Client: The target is a bacterial YHS domain protein, possibly just one domain of it: MSVSLSRRQILLGAAALSVLPNVALAKDAIFTARRGRLPVGDHFAIRGYDPVAYFDGAAMAGDDAITAEWNGVLWSFSSEANRARFIAEPEAFAPQYGGYCAWAVAQGYTAPIDPEAWRVVDNRLYLNANRSVQQRWEADIPGFIARANENWPGVLN
The starting minibinder is: QEEEEEEEIEEEIEEIEQQLRYLILFALHELLMAAYAARQRRARGGGPAAAAAEARREAEQREQFLQEQFQQMQQLQQRLQQLQQQRQQ

Here is the predicted structure of the unmutated complex.
Amino acid sequence: MSVSLSRRQILLGAAALSVLPNVALAKDAIFTARRGRLPVGDHFAIRGYDPVAYFDGAAMAGDDAITAEWNGVLWSFSSEANRARFIAEPEAFAPQYGGYCAWAVAQGYTAPIDPEAWRVVDNRLYLNANRSVQQRWEADIPGFIARANENWPGVLN
Amino acid sequence: QEEEEEEEIEEEIEEIEQQLRYLILFALHELLMAAYAARQRRARGGGPAAAAAEARREAEQREQFLQEQFQQMQQLQQRLQQLQQQRQQ
């Protein structure tokens, strides 16, 4: 038996595996999760990290008392000043690809992120699933961004 | 209070199970790309010394990535076992 799998068949097999459990769940345009290891409470974008702080060079958890609603989801901030900056220009600080893993979107699917796996490129925030995925993504930032731009927002379907 | 604690355990279990699924998917994707890359190098006839050096570097990066995913999977599996034992009590 000479069954040979093409590149397309291998990639389709991987894509099918990546959607099976997630296809049972609707994909929201913005990834949210409860902050930290506390499973109760509100769902926040970026697992409750401050989107503005990344542009000052730091990944910082927000304060539950300093929040804003934008695009139908809750955002948390480490200071009132950062909340004011976000409210004035939310698209300038919101992460690309709805805050889903930039590497995964480039591969054609969505995945959750680690708020500590981040990078700002050309004044745009990108998040990844973990540090090792972040390192993989950083090996070809322009290529992964171009592929993710082709797939977004179509991967939400 | 007891109901809230049980809800927290179940939700952490669900979060860990989701993380494990994604770590498995990342590893599977990497392994599939390794198989594809190996076929591409064989089709080119083995290539020059520069192609061999590139292949070794890719294999080292892939091994490091897979090792990191498996290490995270082990940590999550241990936490999951702890939570499942708490749920049984």

Consultant: Every structure and binding outcome here is computed, not measured.

Client: What is the predicted consequence of mutating Leu25 to Ala in the binder's first helix?

Consultant: Predicted binding becomes weaker. Neither side chain keeps a steady contact with the target, so contacts don't explain the loss. The pose shifts, which suggests leucine's bulk helps position the binder.

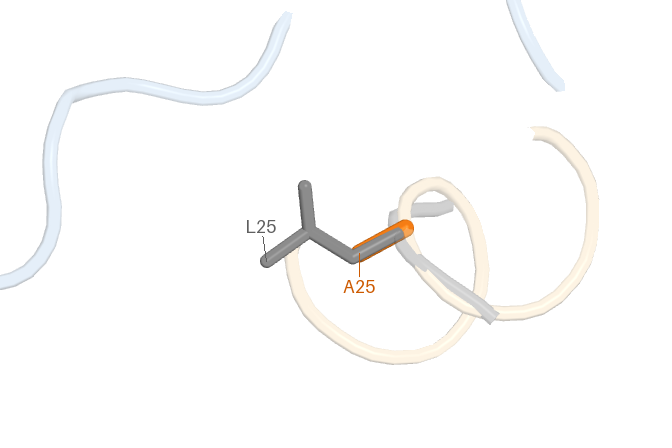
Leu25 to Ala, with the old side chain gray, the new one orange, and no target residue (otherwise blue) near enough to draw. Here and below, any dashes link polar atoms that lie close in one sampled model; a bond that most other predictions lack is treated as absent in the text.

Client: True or false: Leu32 to Ala, in the same helix, is expected to outperform the parent sequence.

Consultant: False, they are expected to roughly tie. Neither residue steadily touches the target, so the larger side chain seems dispensable. The parent sequence stays.

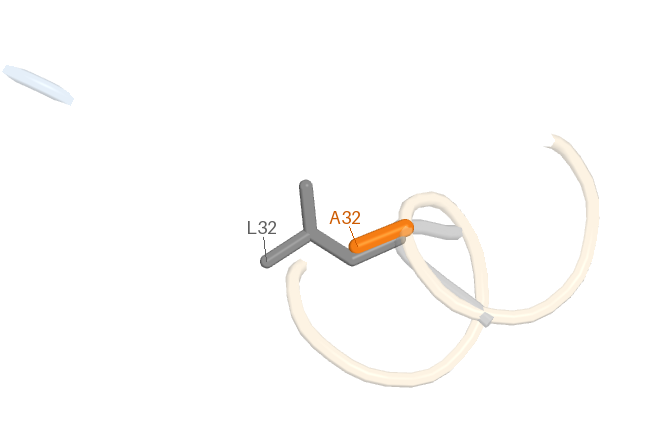
Leu32 to Ala, with no target residue within drawing range.

Client: Is Tyr36 to Arg in the first helix, with Phe65 to Tyr in the second, a predicted improvement?

Consultant: No, a step backward. Tyr36 has no steady contact in the parent sequence, while Phe65 rests against the target's Ser132 and Val133. The new design cannot be placed confidently. An added hydroxyl may suit that spot poorly, but either mutation could be responsible.

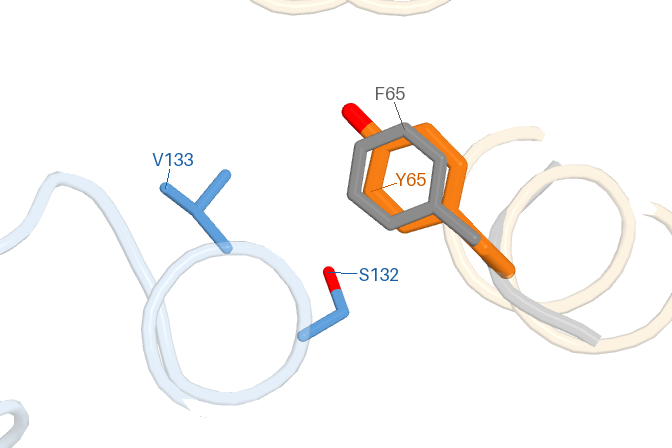
Phe65 to Tyr, overlaid on the earlier pose beside target Ser132 and Val133.

Client: Tell me whether Gln61 to Glu, in the second helix, affects predicted binding.

Consultant: It doesn't appear to. Both residues only graze the target's Arg136, probably too lightly for the new negative charge to help. Elsewhere, binder Glu11 trades target Pro39 for Arg34.

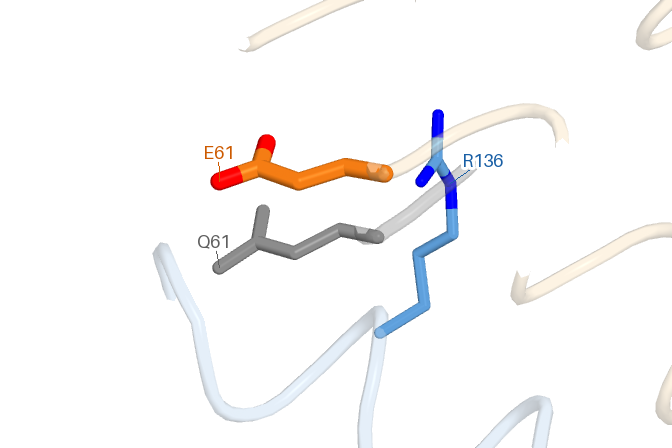
Gln61 to Glu near target Arg136.

Client: What do Glu11 to Asp, in the first helix, and Phe65 to Ile do together?

Consultant: Predicted binding becomes far weaker. In the parent sequence, Glu11 lies against target Pro39 and Phe65 against Ser132 and Val133; this design yields no reliable pose. Branched isoleucine may be a poor substitute for a flat ring, though the two mutations cannot be separated.

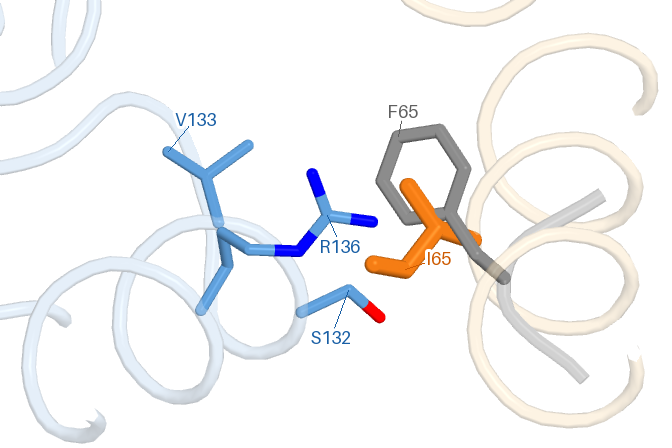
Phe65 to Ile beside target Ser132, Val133 and Arg136.

Client: True or false: Glu11 to Lys with Phe26 to Tyr, both in the first helix, would outperform the parent sequence.

Consultant: False, it is predicted to underperform by a wide margin, and its placement is uncertain. Phe26 normally nestles among the target's Trp103, Tyr109, Ala111, Ala129 and Val133, a largely nonpolar patch where a hydroxyl could be costly to bury. But Lys11 also reverses a charge near the target's arginine-bearing loop, so the cause is unresolved.

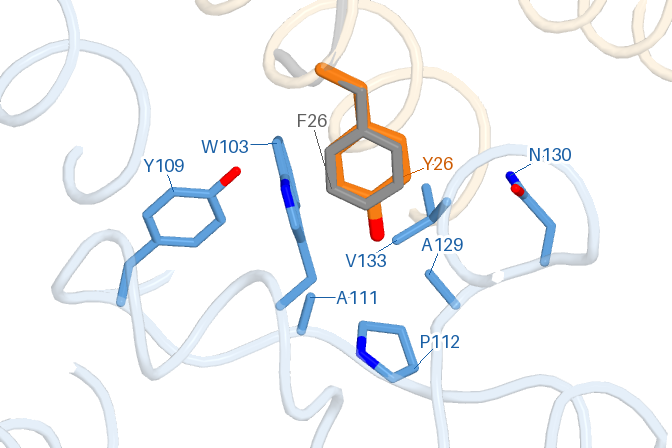
Phe26 to Tyr, overlaid on the earlier pose among target Trp103, Tyr109, Ala111, Ala129 and Val133.

Client: Is Glu12 to Trp, in the first helix, predicted to improve on the parent sequence?

Consultant: No, they are roughly equal. Glu12 only brushes target Arg37, whereas tryptophan leans on Pro39. Rings often pair well with proline, but this contact seems to add little.

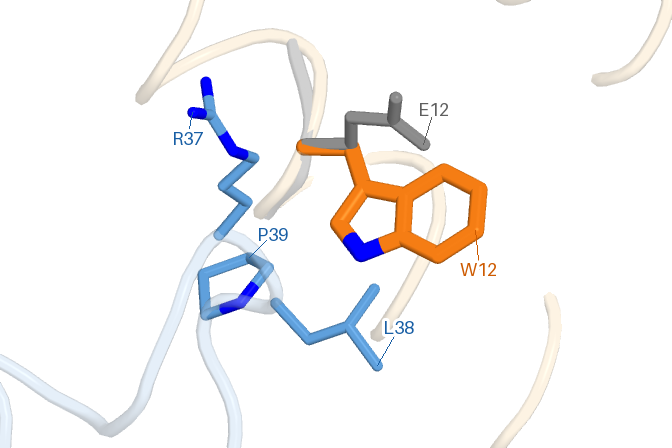
Glu12 to Trp by target Arg37, Leu38 and Pro39.

Client: Tell me whether Gln69 to His, in the second helix, affects binding.

Consultant: It seems to: predicted binding weakens. Gln69 hydrogen-bonds to target Ser132, while histidine only skims Asn130, Ser132 and Val133. The pose shifts and binder Glu11 leaves Pro39. The polar ring may fit awkwardly here, and the mutation is dropped.

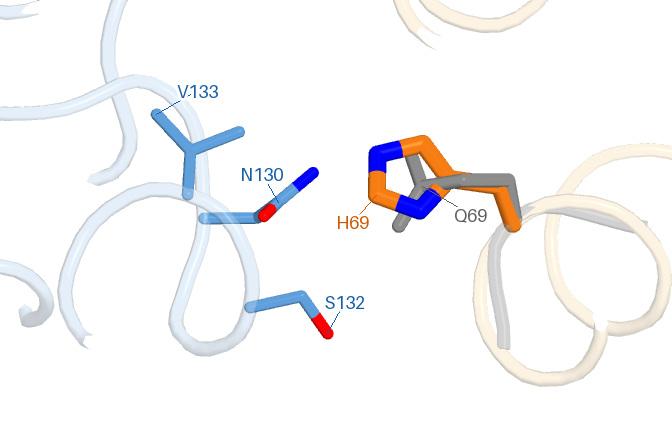
Gln69 to His near target Asn130, Ser132 and Val133.

Client: What consequence does His29 to Val, in the first helix, have?

Consultant: Predicted binding becomes stronger. His29 touches and hydrogen-bonds to target Gln107. Valine gives up the bond but keeps the contact and adds Leu11, Trp103 and Tyr109. A compact nonpolar side chain plausibly suits these greasy neighbors better. This design becomes the parent sequence.

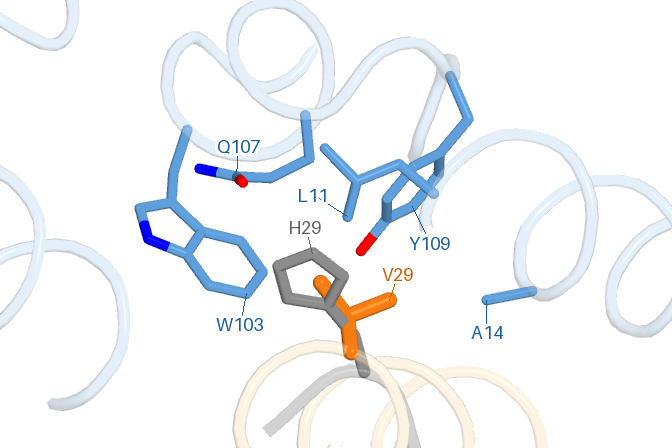
His29 to Val among target Leu11, Ala14, Trp103, Gln107 and Tyr109.

Client: True or false: adding Gln69 to Leu would outperform that parent sequence.

Consultant: True, it is predicted to outperform it by a lot. Leucine loses the hydrogen bond to target Ser132 and makes no steady contact itself. The pose shifts, binder Glu68 now bonds to Ser132, and Glu11 leaves Pro39. Histidine also lost that bond yet fared worse, so its loss explains neither result. Leucine may act indirectly, by favoring the helix or a better seating. Leu69 is carried forward.

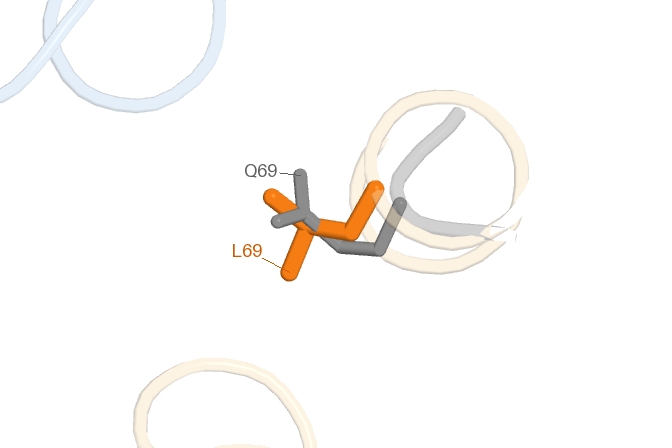
Gln69 to Leu, with no target residue close enough to show.

Client: Is Glu15 to Asp, in the first helix, a predicted improvement?

Consultant: No, it is about level. Both acids lie against target Arg37 and form a salt bridge with it, so the shorter reach appears sufficient. Binder Glu11 regains Pro39 without evident benefit, and Glu15 stays.

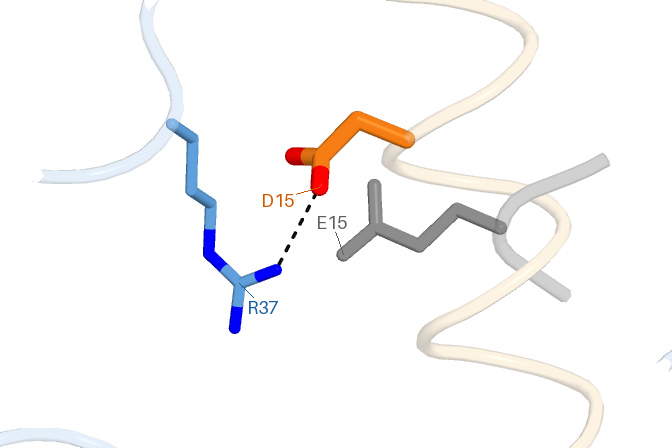
Glu15 to Asp beside target Arg37.

Client: Tell me whether Glu30 to Asp in the first helix, with Gln72 to Thr in the second, affects binding.

Consultant: It seems to: modelled binding weakens. Asp30 keeps the salt bridge to target Arg136, but Thr72 loses glutamine's hydrogen bonds to Asn130 and Ser132. The pose shifts, and new salt bridges from binder Glu11 to Arg34 and Glu15 to Arg47 don't compensate. The lost bonds are a plausible cause, though the shorter Asp30 could contribute.

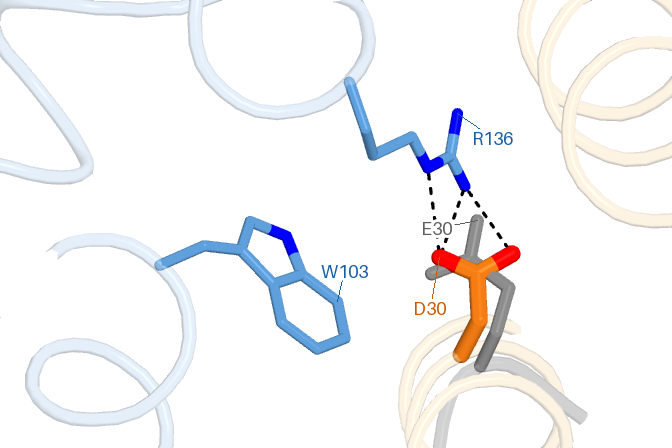
Glu30 to Asp near target Trp103 and Arg136.

Client: What follows from Glu11 to Ala with Gln18 to Glu, both in the first helix?

Consultant: Predicted binding becomes stronger. Ala11 sits against target Arg37 and Leu38 just as glutamate does, suggesting that this contact needs no charge. Gln18 has no steady partner, and Glu18 just grazes Pro112. The pose shifts, bringing binder Glu12 against Arg37. Neither mutation can take the credit alone, and both enter the parent sequence.

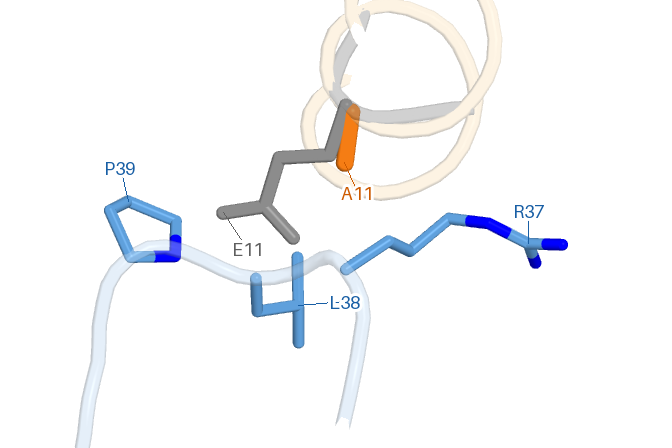
Glu11 to Ala beside target Arg37, Leu38 and Pro39.

Client: True or false: Glu68 to Asn with Gln72 to Asp, in the second helix, would outperform the parent sequence.

Consultant: False, the prediction is a near tie. Both original residues hydrogen-bond to target Ser132; afterward, Asn68 bonds to Gln135 and Asp72 to Asn130 and Ser132. As the pose shifts, binder Val29 gains contact with Trp103 and Glu30 with Arg136. Ala11 loses Leu38, and Arg136 parts from both its salt-bridge partner Glu58 and the like-charged Arg62. These exchanges may cancel out, and neither mutation is kept.

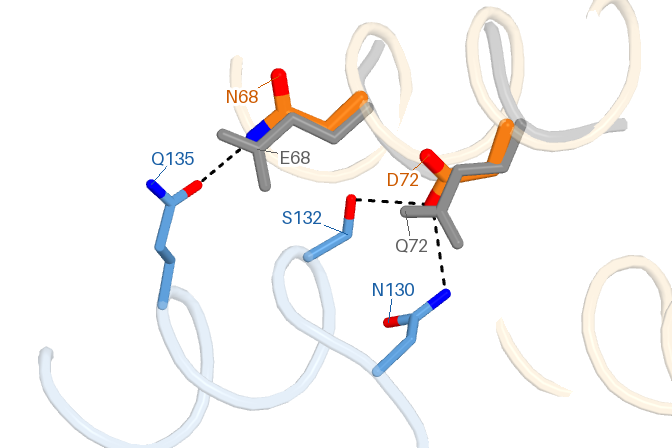
Glu68 to Asn and Gln72 to Asp by target Asn130, Ser132 and Gln135.

Client: Is Gln82 to Glu, late in the second helix, predicted to be an improvement?

Consultant: No, roughly equal. Neither residue holds a contact with the target, so the added charge presumably has little to act on.

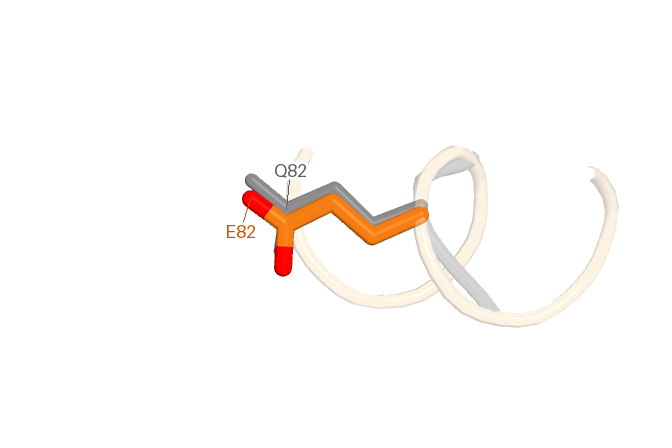
Gln82 to Glu, with no target residue near enough to draw.

Client: Tell me whether Leu28 to Val in the first helix, with Phe70 to Met in the second, affects predicted binding.

Consultant: It doesn't appear to. Leu28 rests on target Leu17 and Phe70 on Gln9, and neither replacement keeps a steady contact. In the shifted pose, binder Met33 meets Arg7 and Leu11, and Tyr36 meets Ser6, perhaps offsetting the losses. The parent sequence stays.

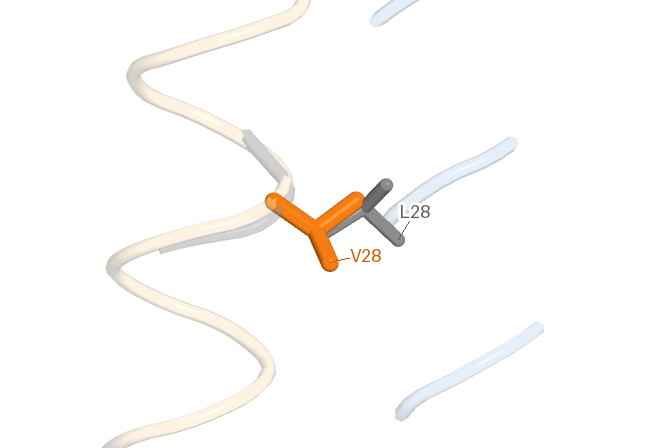
Leu28 to Val, with no target residue within drawing range.

Client: Which design is best overall?

Consultant: The one carrying Glu11 to Ala, Gln18 to Glu, His29 to Val and Gln69 to Leu. It is predicted to bind far better than the start, with a confidently modelled interface: QEEEEEEEIEAEIEEIEEQLRYLILFALVELLMAAYAARQRRARGGGPAAAAAEARREAEQREQFLQELFQQMQQLQQRLQQLQQQRQQ

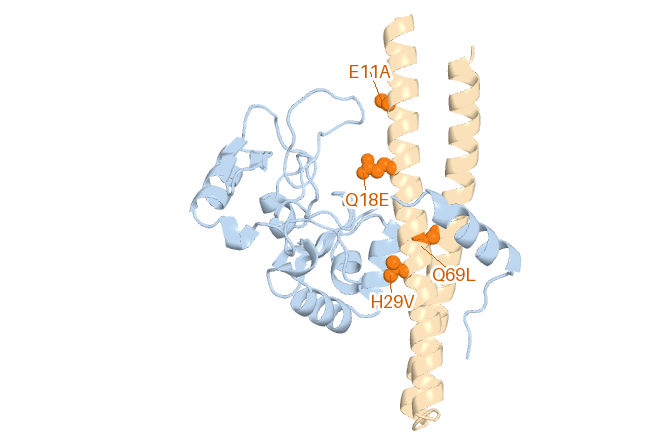
The final complex, with the target pale blue, the binder pale orange and the mutated side chains as orange spheres.

Client: What does this target want from a binder?

Consultant: The predictions favor a nonpolar center around the target's Trp103, Tyr109, Ala111 and Val133. Binder Phe26 and Phe65 cover it, flanked by Tyr22, Leu25 and a compact Val29. At binder position 69 they favor leucine over glutamine or histidine, although it makes no steady contact.

Around that center, the models favor acids facing arginines: Glu or Asp at binder position 15 for target Arg37, and Glu30 and Glu58 for Arg136. Binder positions 68 and 72 suit polar side chains able to hydrogen-bond around target Ser132, while alanine suffices at 11.

The predictions argue against trimming Leu25 or placing histidine at 69. Replacing either central phenylalanine, or pairing Asp30 with Thr72, also looks risky, though that evidence comes only from double mutations. Little predicted gain comes from the mutations tried at binder positions 12, 32, 61 and 82.